Substitutions in a nanobody against a Cytophagales response regulatory domain

The surface this nanobody covers spans helices, strands and connecting loops of a response regulatory domain-containing protein from Cytophagales. The target sequence may represent a single domain of that protein.

Target sequence: MPSISCTLLVDDDDTTNYLNQRLLQRMAVTDTVLVAGNGQEALDLLHTHCEQPTSPTCPTLILLDMKMPRMNGFEFLRAYAQRPPLQNPAVVIIMLTTSLNAQDVSRMQDLPIAGFLTKPLTREKMENILHEHFTAPS

Starting nanobody: QLQLVESGGGLVQAGGSLRLSCTASGSTYWMGWFRQGPGKEREFVAVIFNIEGSIYYVDSVKGRFTISRDNAKNTLYLQMNSLKSEDTAVYYCAARGRVGGETSLYWGKGTRVTVSS

Structure prediction before any mutation:
Amino acid sequence: MPSISCTLLVDDDDTTNYLNQRLLQRMAVTDTVLVAGNGQEALDLLHTHCEQPTSPTCPTLILLDMKMPRMNGFEFLRAYAQRPPLQNPAVVIIMLTTSLNAQDVSRMQDLPIAGFLTKPLTREKMENILHEHFTAPS
Amino acid sequence: QLQLVESGGGLVQAGGSLRLSCTASGSTYWMGWFRQGPGKEREFVAVIFNIEGSIYYVDSVKGRFTISRDNAKNTLYLQMNSLKSEDTAVYYCAARGRVGGETSLYWGKGTRVTVSS
């Protein structure tokens, strides 16, 4: 039985989204995968799927690219944080990046981020997310 | 409520060392240190993330400060070596944790570090 009901992938790189979808499918760790190519599409999907935050397709895991055109990951999070009706109270938000600097880390104090991971997403990194933030049913 | 209790601050001469500690009363996503010098805004110093154990430092302390965590004691440390007058500040422990499905940012009360020439 999957530990995660819905995972939202937010990245402007189609290849990254495809590879991450395949990884999640092979691991069988999430029932549903939603994909957005930018922050606005991510907000639109959340509007559609989180009308009831307990819906099985309202994401409980968001894997969010830090650098995206038009609305970067931090700008998305600010918009998201200002819209409580879209928010699953159990959501875990992980930022994905190719590199991380101190300026980026300092901004996390104001945002609902559970952590950062370096790209690429791997089986081992996904297993760590499950271990740290999701518990198996007893 | 997650409580954070700092200790280890004090007066030290330039070039000296201090070790700060912060004990958390519960689980965290990350723990870190921030500082606020006289007349300055609070600034990021160092952080550890739980998922990968990743560690990041502000550039001005790299090579001089070392952050570490003892999971058994739920305690965060900051080893500060080669201290400079510019390091004089109140040092705050900070953490983000999940409480009942909500993420919250928690701050300690701070511990003063004074570096004299």
């Amino acid at each position: 039985m999957p530990s995660i009901s819905c995972t939202l992938l937010v990245d402007d790189d189609d290849t990254t989204n495809y590879l991450n979808q395949r990884l999640l499918q092979r691991m069988a760790v999430t029932d549903t995968v939603l994909v957005a190519g930018n922050g606005q599409e991510a907000l639109d999907l959340l509007h559609t799927h989180c009308e009831q935050p307990t819906s099985p397709t309202c994401p409980t895991l968001i894997l969010l690219d830090m650098k995206m055109p038009r609305m970067n990951g931090f700008e998305f999070l600010r918009a998201y944080a200002q819209r409580p009706p879209l928010q699953n109270p159990a959501v875990v938000i992980i930022m994905l990046t190719t590199s991380l600097n101190a300026q980026d880390v300092s901004r996390m104090q104001d945002l609902p981020i559970a952590g950062f991971l370096t790209k690429p997403l791997t089986r081992e990194k996904m297993e760590n997310i499950l271990h740290e933030h999701f518990t198996a049913p007893s | 409520q997650l409580q954070l209790v700092e200790s280890g601050g004090g007066l030290v001469q330039a070039g000296g060392s201090l070790r700060l500690s912060c004990t958390a009363s519960g689980s965290t996503y990350w723990m870190g240190w921030f500082r606020q010098g006289p007349g300055k805004e609070r600034e990021f110093v160092a952080v550890i993330f739980n998922i990968e154990g990743s560690i990041y430092y502000v550039d001005s302390v790299k090579g001089r400060f070392t952050i570490s965590r003892d999971n058994a004691k739920n305690t965060l440390y900051l080893q500060m070596n080669s201290l400079k007058s510019e390091d004089t500040a109140v040092y705050y422990c900070a953490a983000r944790g999940r409480v009942g499905g909500e993420t919250s940012l928690y701050w300690g009360k701070g511990t003063r570090v004074t570096v004299s020439s």

Every structure and every change in binding here is computed, not measured. Residues are numbered sequentially along each chain, without antibody conventions. Each mutant carries one substitution in the template, meaning the best binder design so far.

Could you assess whether T103N turns the starting design into a better or a worse binder? A better binder, by prediction, and this mutant becomes the template. The starting design has no reliable placement on the target, whereas the mutant docks with its N103 against target P112. Asparagine's amide may suit this target loop better than branched threonine does, but with no earlier contacts to compare, the cause is uncertain.

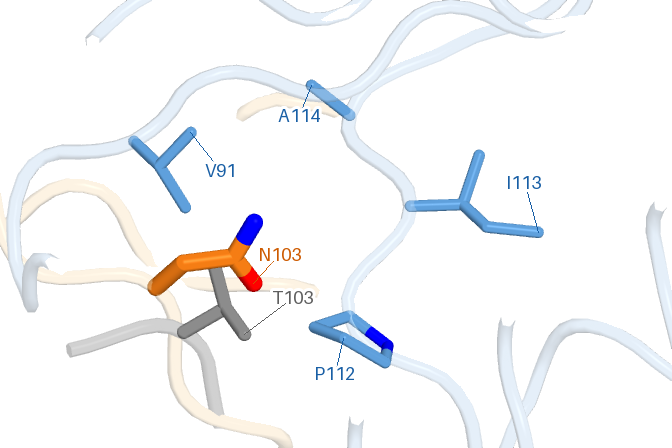
Binder substitution T103N, with the old side chain in gray, the new one in orange, and target V91, P112, I113 and A114 in blue. Only one of the repeated predictions is pictured each time, with dashes for its possible hydrogen bonds; some don't hold up in repeat predictions, and the text doesn't count them.

What is your call on S27Y: keep, cut, or indifferent? Cut; predicted binding worsens. Binder S27 only grazes target P137, while tyrosine hydrogen-bonds to target H133 and the backbone of E132. However, binder R98 loses its own bond to that backbone and its packing against H133. The new bonds seem to come at the expense of existing ones.

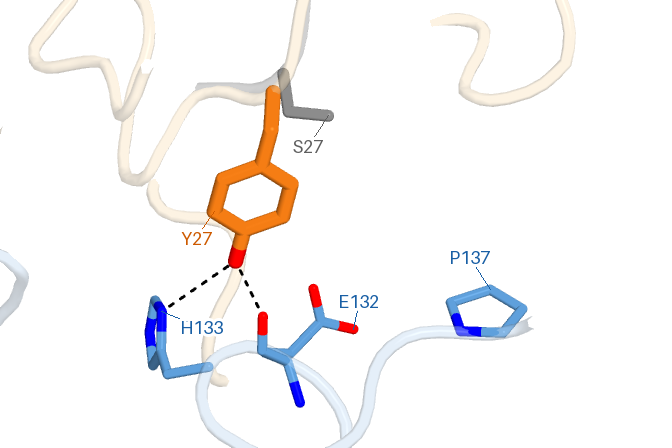
S27Y beside target E132, H133 and P137.

In terms of binding, is the I51S mutant an improvement or a regression over the template? A large predicted regression. Binder I51 rests against target L117, N128 and I129, and with serine the nanobody has no dependable docking position. A small polar side chain probably cannot replace isoleucine on this mostly hydrophobic patch between strand and helix.

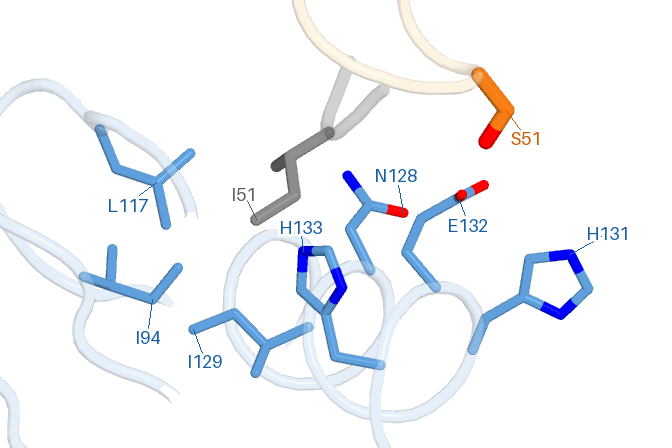
The I51S mutant laid onto the earlier design's pose, near target I94, L117, N128 and I129.

Does N50S make this a better or a worse binder? A better one in the prediction, so S50 joins the template. Both asparagine and serine merely brush target E132, and the contacts do not explain the gain. The smaller side chain may simply be easier to accommodate next to binder I51.

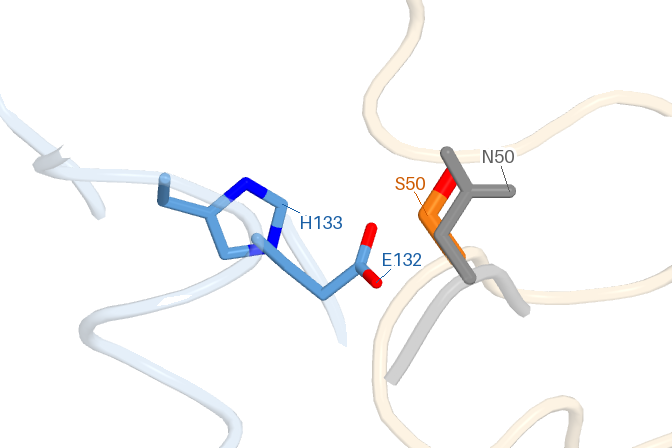
N50S with target E132 and H133.

Give me a call on Y29F: keep, cut, or indifferent? Keep; modelled binding improves, and F29 is carried forward. Binder Y29 lies against target A114 and H133, and phenylalanine retains both while reaching V92. Binder W30 also gains a hydrogen bond to the backbone of target I113, although binder N103 loses its packing and backbone bond with target P112. Removing the hydroxyl plausibly lets the ring settle into a nonpolar spot.

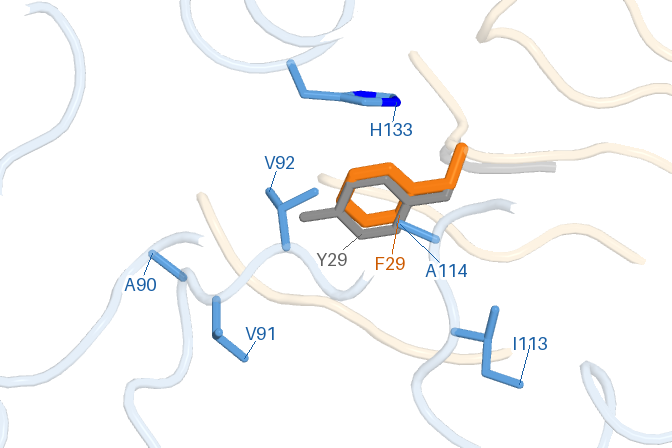
Y29F among target V92, I113, A114 and H133.

Is the I51Q mutant an improvement or a regression in binding? A severe regression, as computed. Isoleucine's contacts with target L117, N128 and I129 give way to a complex that cannot be placed with confidence. Glutamine is much longer than serine yet also fails, which suggests that the position needs hydrophobic character as well as bulk.

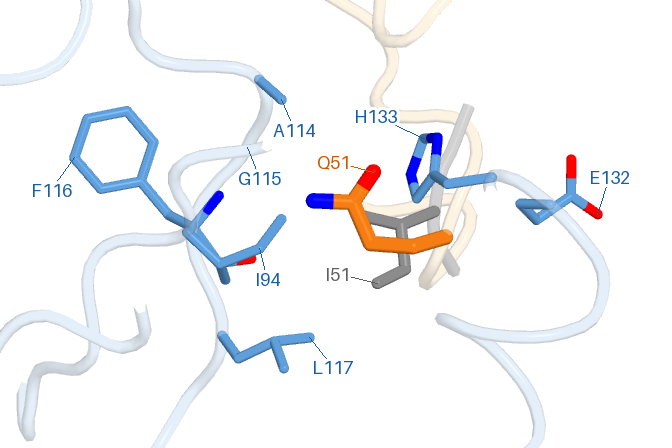
I51Q with target I94, F116, L117 and H133.

Would you expect a better or a worse binder from F29T? A far worse binder is predicted. Threonine still meets target A114 and H133 but loses phenylalanine's contact with V92. Binder W30 also parts from target Q109, and binder R98 loses its hydrogen bond to target H133. The short, polar side chain probably leaves the ring's space unfilled.

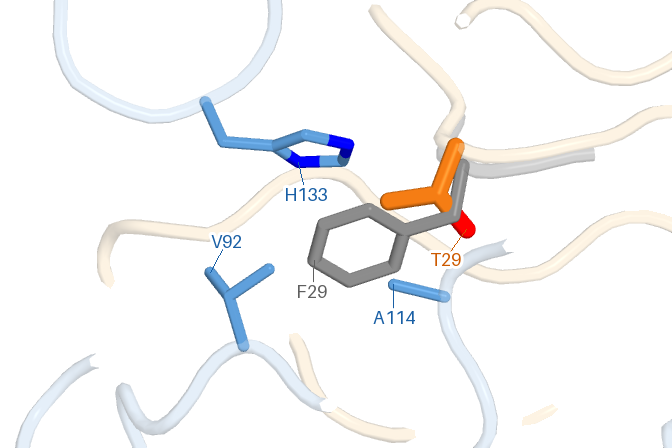
F29T next to target V92, A114 and H133.

Keep, cut, or indifferent: where does G101Y fall? Cut; computed binding worsens sharply. Binder G101 skims target P89 and A90, and tyrosine makes fuller contact with P89. Elsewhere, binder V47 gains target V105 and binder I51 gains target H133. Against that, binder W30, F49 and R96 lose their respective links to target I113, V105 and P112. A bulky ring in place of flexible glycine may shift the whole binder out of its fit.

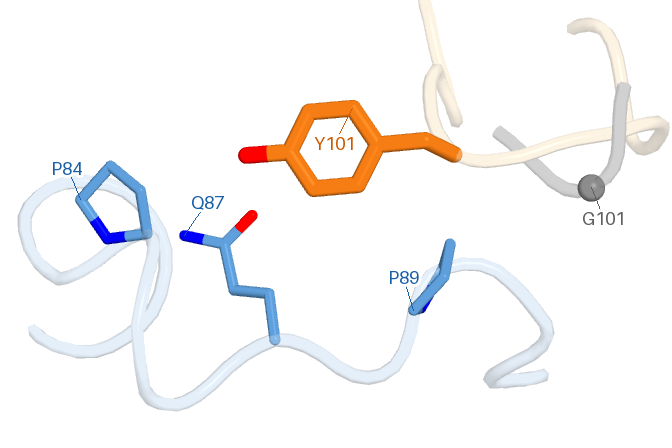
G101Y near target P84, Q87 and P89, with the old binder laid onto the new pose.

Compared with the template, is Y56F an improvement or a regression? A regression in predicted binding. Either ring sits against target L100 and V105, and binder N103 even recovers its packing and backbone bond with target P112, so the contacts leave the loss unexplained. Removing a tyrosine hydroxyl helps at binder position 29, but the lesson does not transfer here.

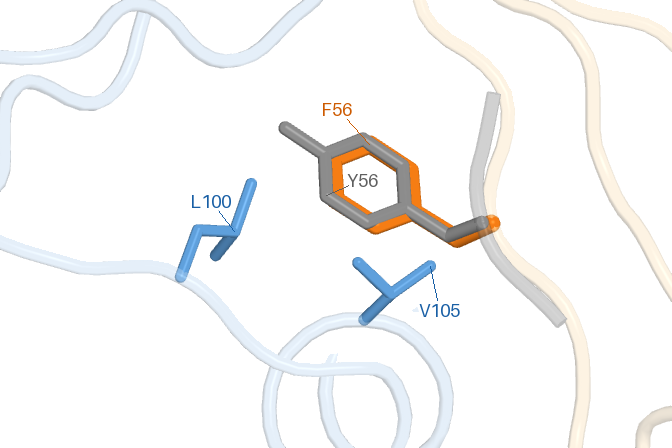
Y56F alongside target L100 and V105.

Can you judge whether V47M yields a better or a worse binder? A much worse binder, according to the prediction. Binder V47 touches target M108, whereas methionine meets V105 instead. Binder F49 loses V105, binder F29 loses target V92, and binder W30 loses its bond to target I113. New contacts from binder I51 to target E132 and binder N103 to target P112 do not compensate. The longer side chain probably crowds its neighbors.

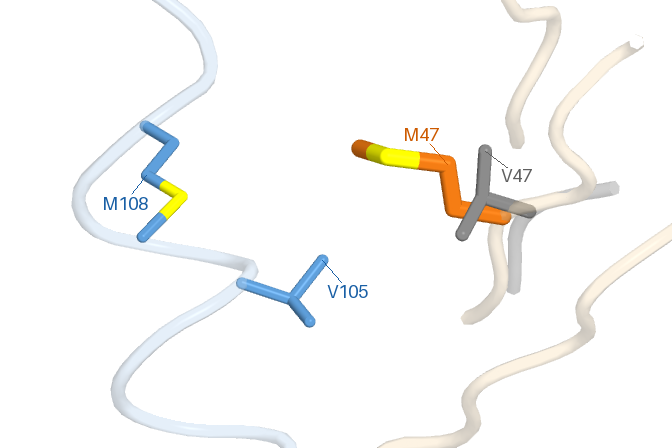
V47M with target V105 and M108.

How would you call R98Y: keep, cut, or indifferent? Indifferent; predicted binding is about flat, and the template stays. Arginine packs against and hydrogen-bonds to target H133, while tyrosine lies on target A90. Binder N103 gains hydrogen bonds to the target backbone at P89 and V91, and binder W30 loses target Q109. The gains and losses appear to cancel.

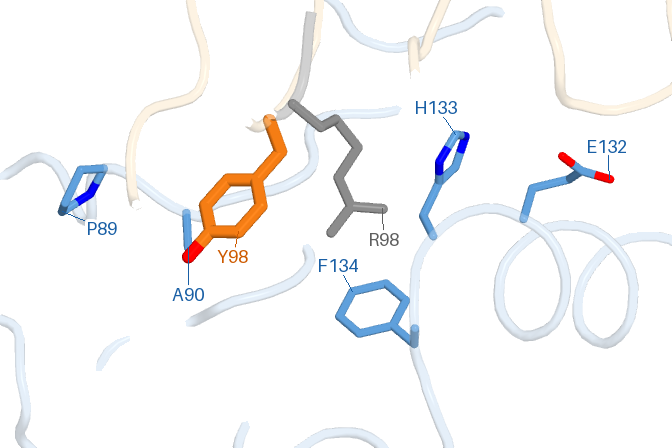
R98Y near target P89, A90, E132 and H133.

For binding, is the E52G mutant an improvement or a regression? Neither; it is predicted to perform on par, so E52 remains. Glutamate leans on target L117, while glycine has only a glancing contact with target N128. Binder F49 picks up target A114, and binder I51 trades target N128 for E132 and H133. These adjustments may offset the missing side chain.

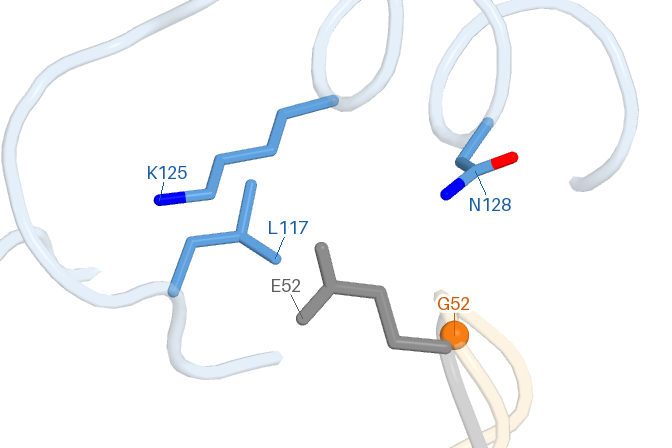
E52G with target L117, K125 and N128.

Does R98M turn the template into a better or a worse binder? A better binder, as modelled, and M98 is adopted. Like tyrosine, methionine exchanges target H133 for A90, while binder N103 bonds to the target backbone at P89 and V91. Binder W30 again loses target Q109 but now gains A114, and binder R96 loses a bond to the backbone of target L111. Since tyrosine makes similar contacts without benefit, methionine's slimmer, flexible, nonpolar chain may be what improves the fit.

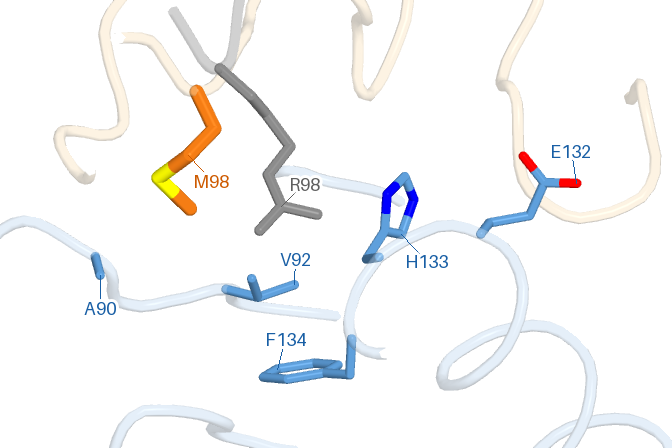
R98M among target A90, V92, E132 and H133.

Your call on F29Y in this template: keep, cut, or indifferent? Cut; expected binding falls steeply. Restoring the hydroxyl preserves contact with target A114 and H133 but forfeits V92. Binder W30 loses target I113 and A114, and binder F34 loses target M108. Binder F44 gains target V105, and binder R96 bonds to the target backbone at Q109 and L111, apparently to little avail. Both directions of this swap suggest that the site disfavors a polar tip on the ring.

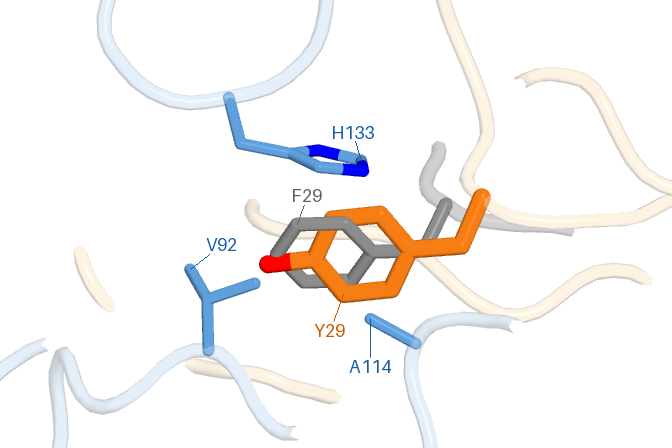
F29Y beside target V92, A114 and H133.

Is S50W an improvement or a regression over the template? A regression in computed binding. Serine lightly touches target E132 and H133, and tryptophan, for all its size, only grazes E132. The backbone of binder I51 gains a hydrogen bond to target N128, so the contacts give no clear cause. The large ring may be awkward to accommodate while adding little packing.

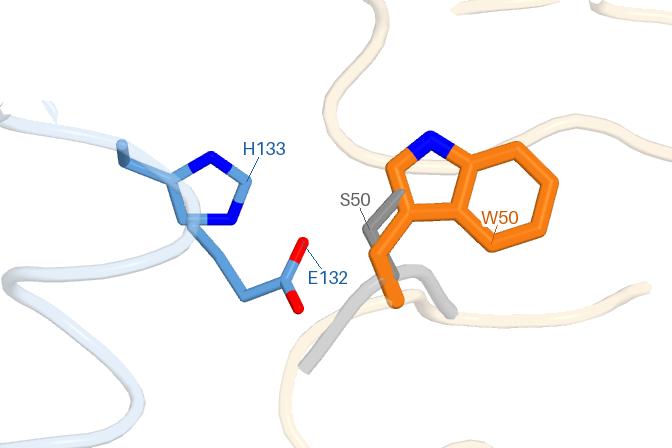
S50W with target E132 and H133.

The best design overall carries Y29F, N50S, R98M and T103N. It is predicted to bind far better than the start, with a confidently modelled interface.

Final nanobody: QLQLVESGGGLVQAGGSLRLSCTASGSTFWMGWFRQGPGKEREFVAVIFSIEGSIYYVDSVKGRFTISRDNAKNTLYLQMNSLKSEDTAVYYCAARGMVGGENSLYWGKGTRVTVSS

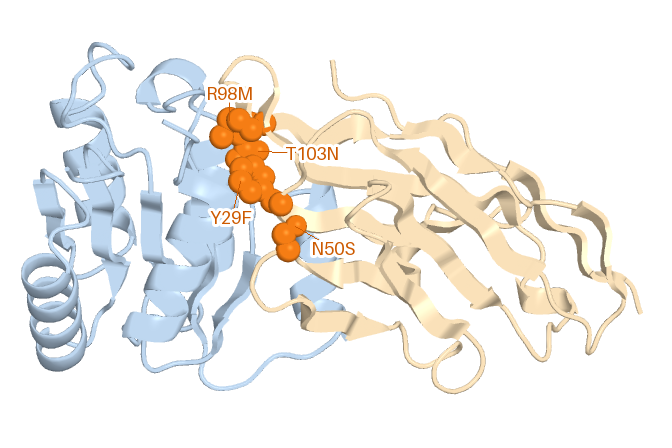
The whole final complex, with the target in pale blue, the binder in pale orange, and side chains that differ from the start as orange spheres.

Against this target, the predictions favor a closely fitted hydrophobic face. Binder position 29 does best with phenylalanine against target V92, A114 and H133. Position 51 favors isoleucine against target I94, L117, I129 and H133, position 47 compact valine on target M108, and position 56 tyrosine on target L100 and V105. Binder W30, F34, F44 and F49 add aromatic packing around target V105, M108, A114 and F116, though no mutant tests them directly.

Around that face, the predictions favor small serine at binder position 50, glycine at 101, flexible methionine at 98, and asparagine at 103, which bonds to the target's loop backbone. Position 52 tolerates losing its side chain. The changes to avoid, by prediction, are polar groups at 29 and 51, removal of the hydroxyl at 56, a longer chain at 47, and large rings at 27, 50 and 101, even where they add contacts of their own.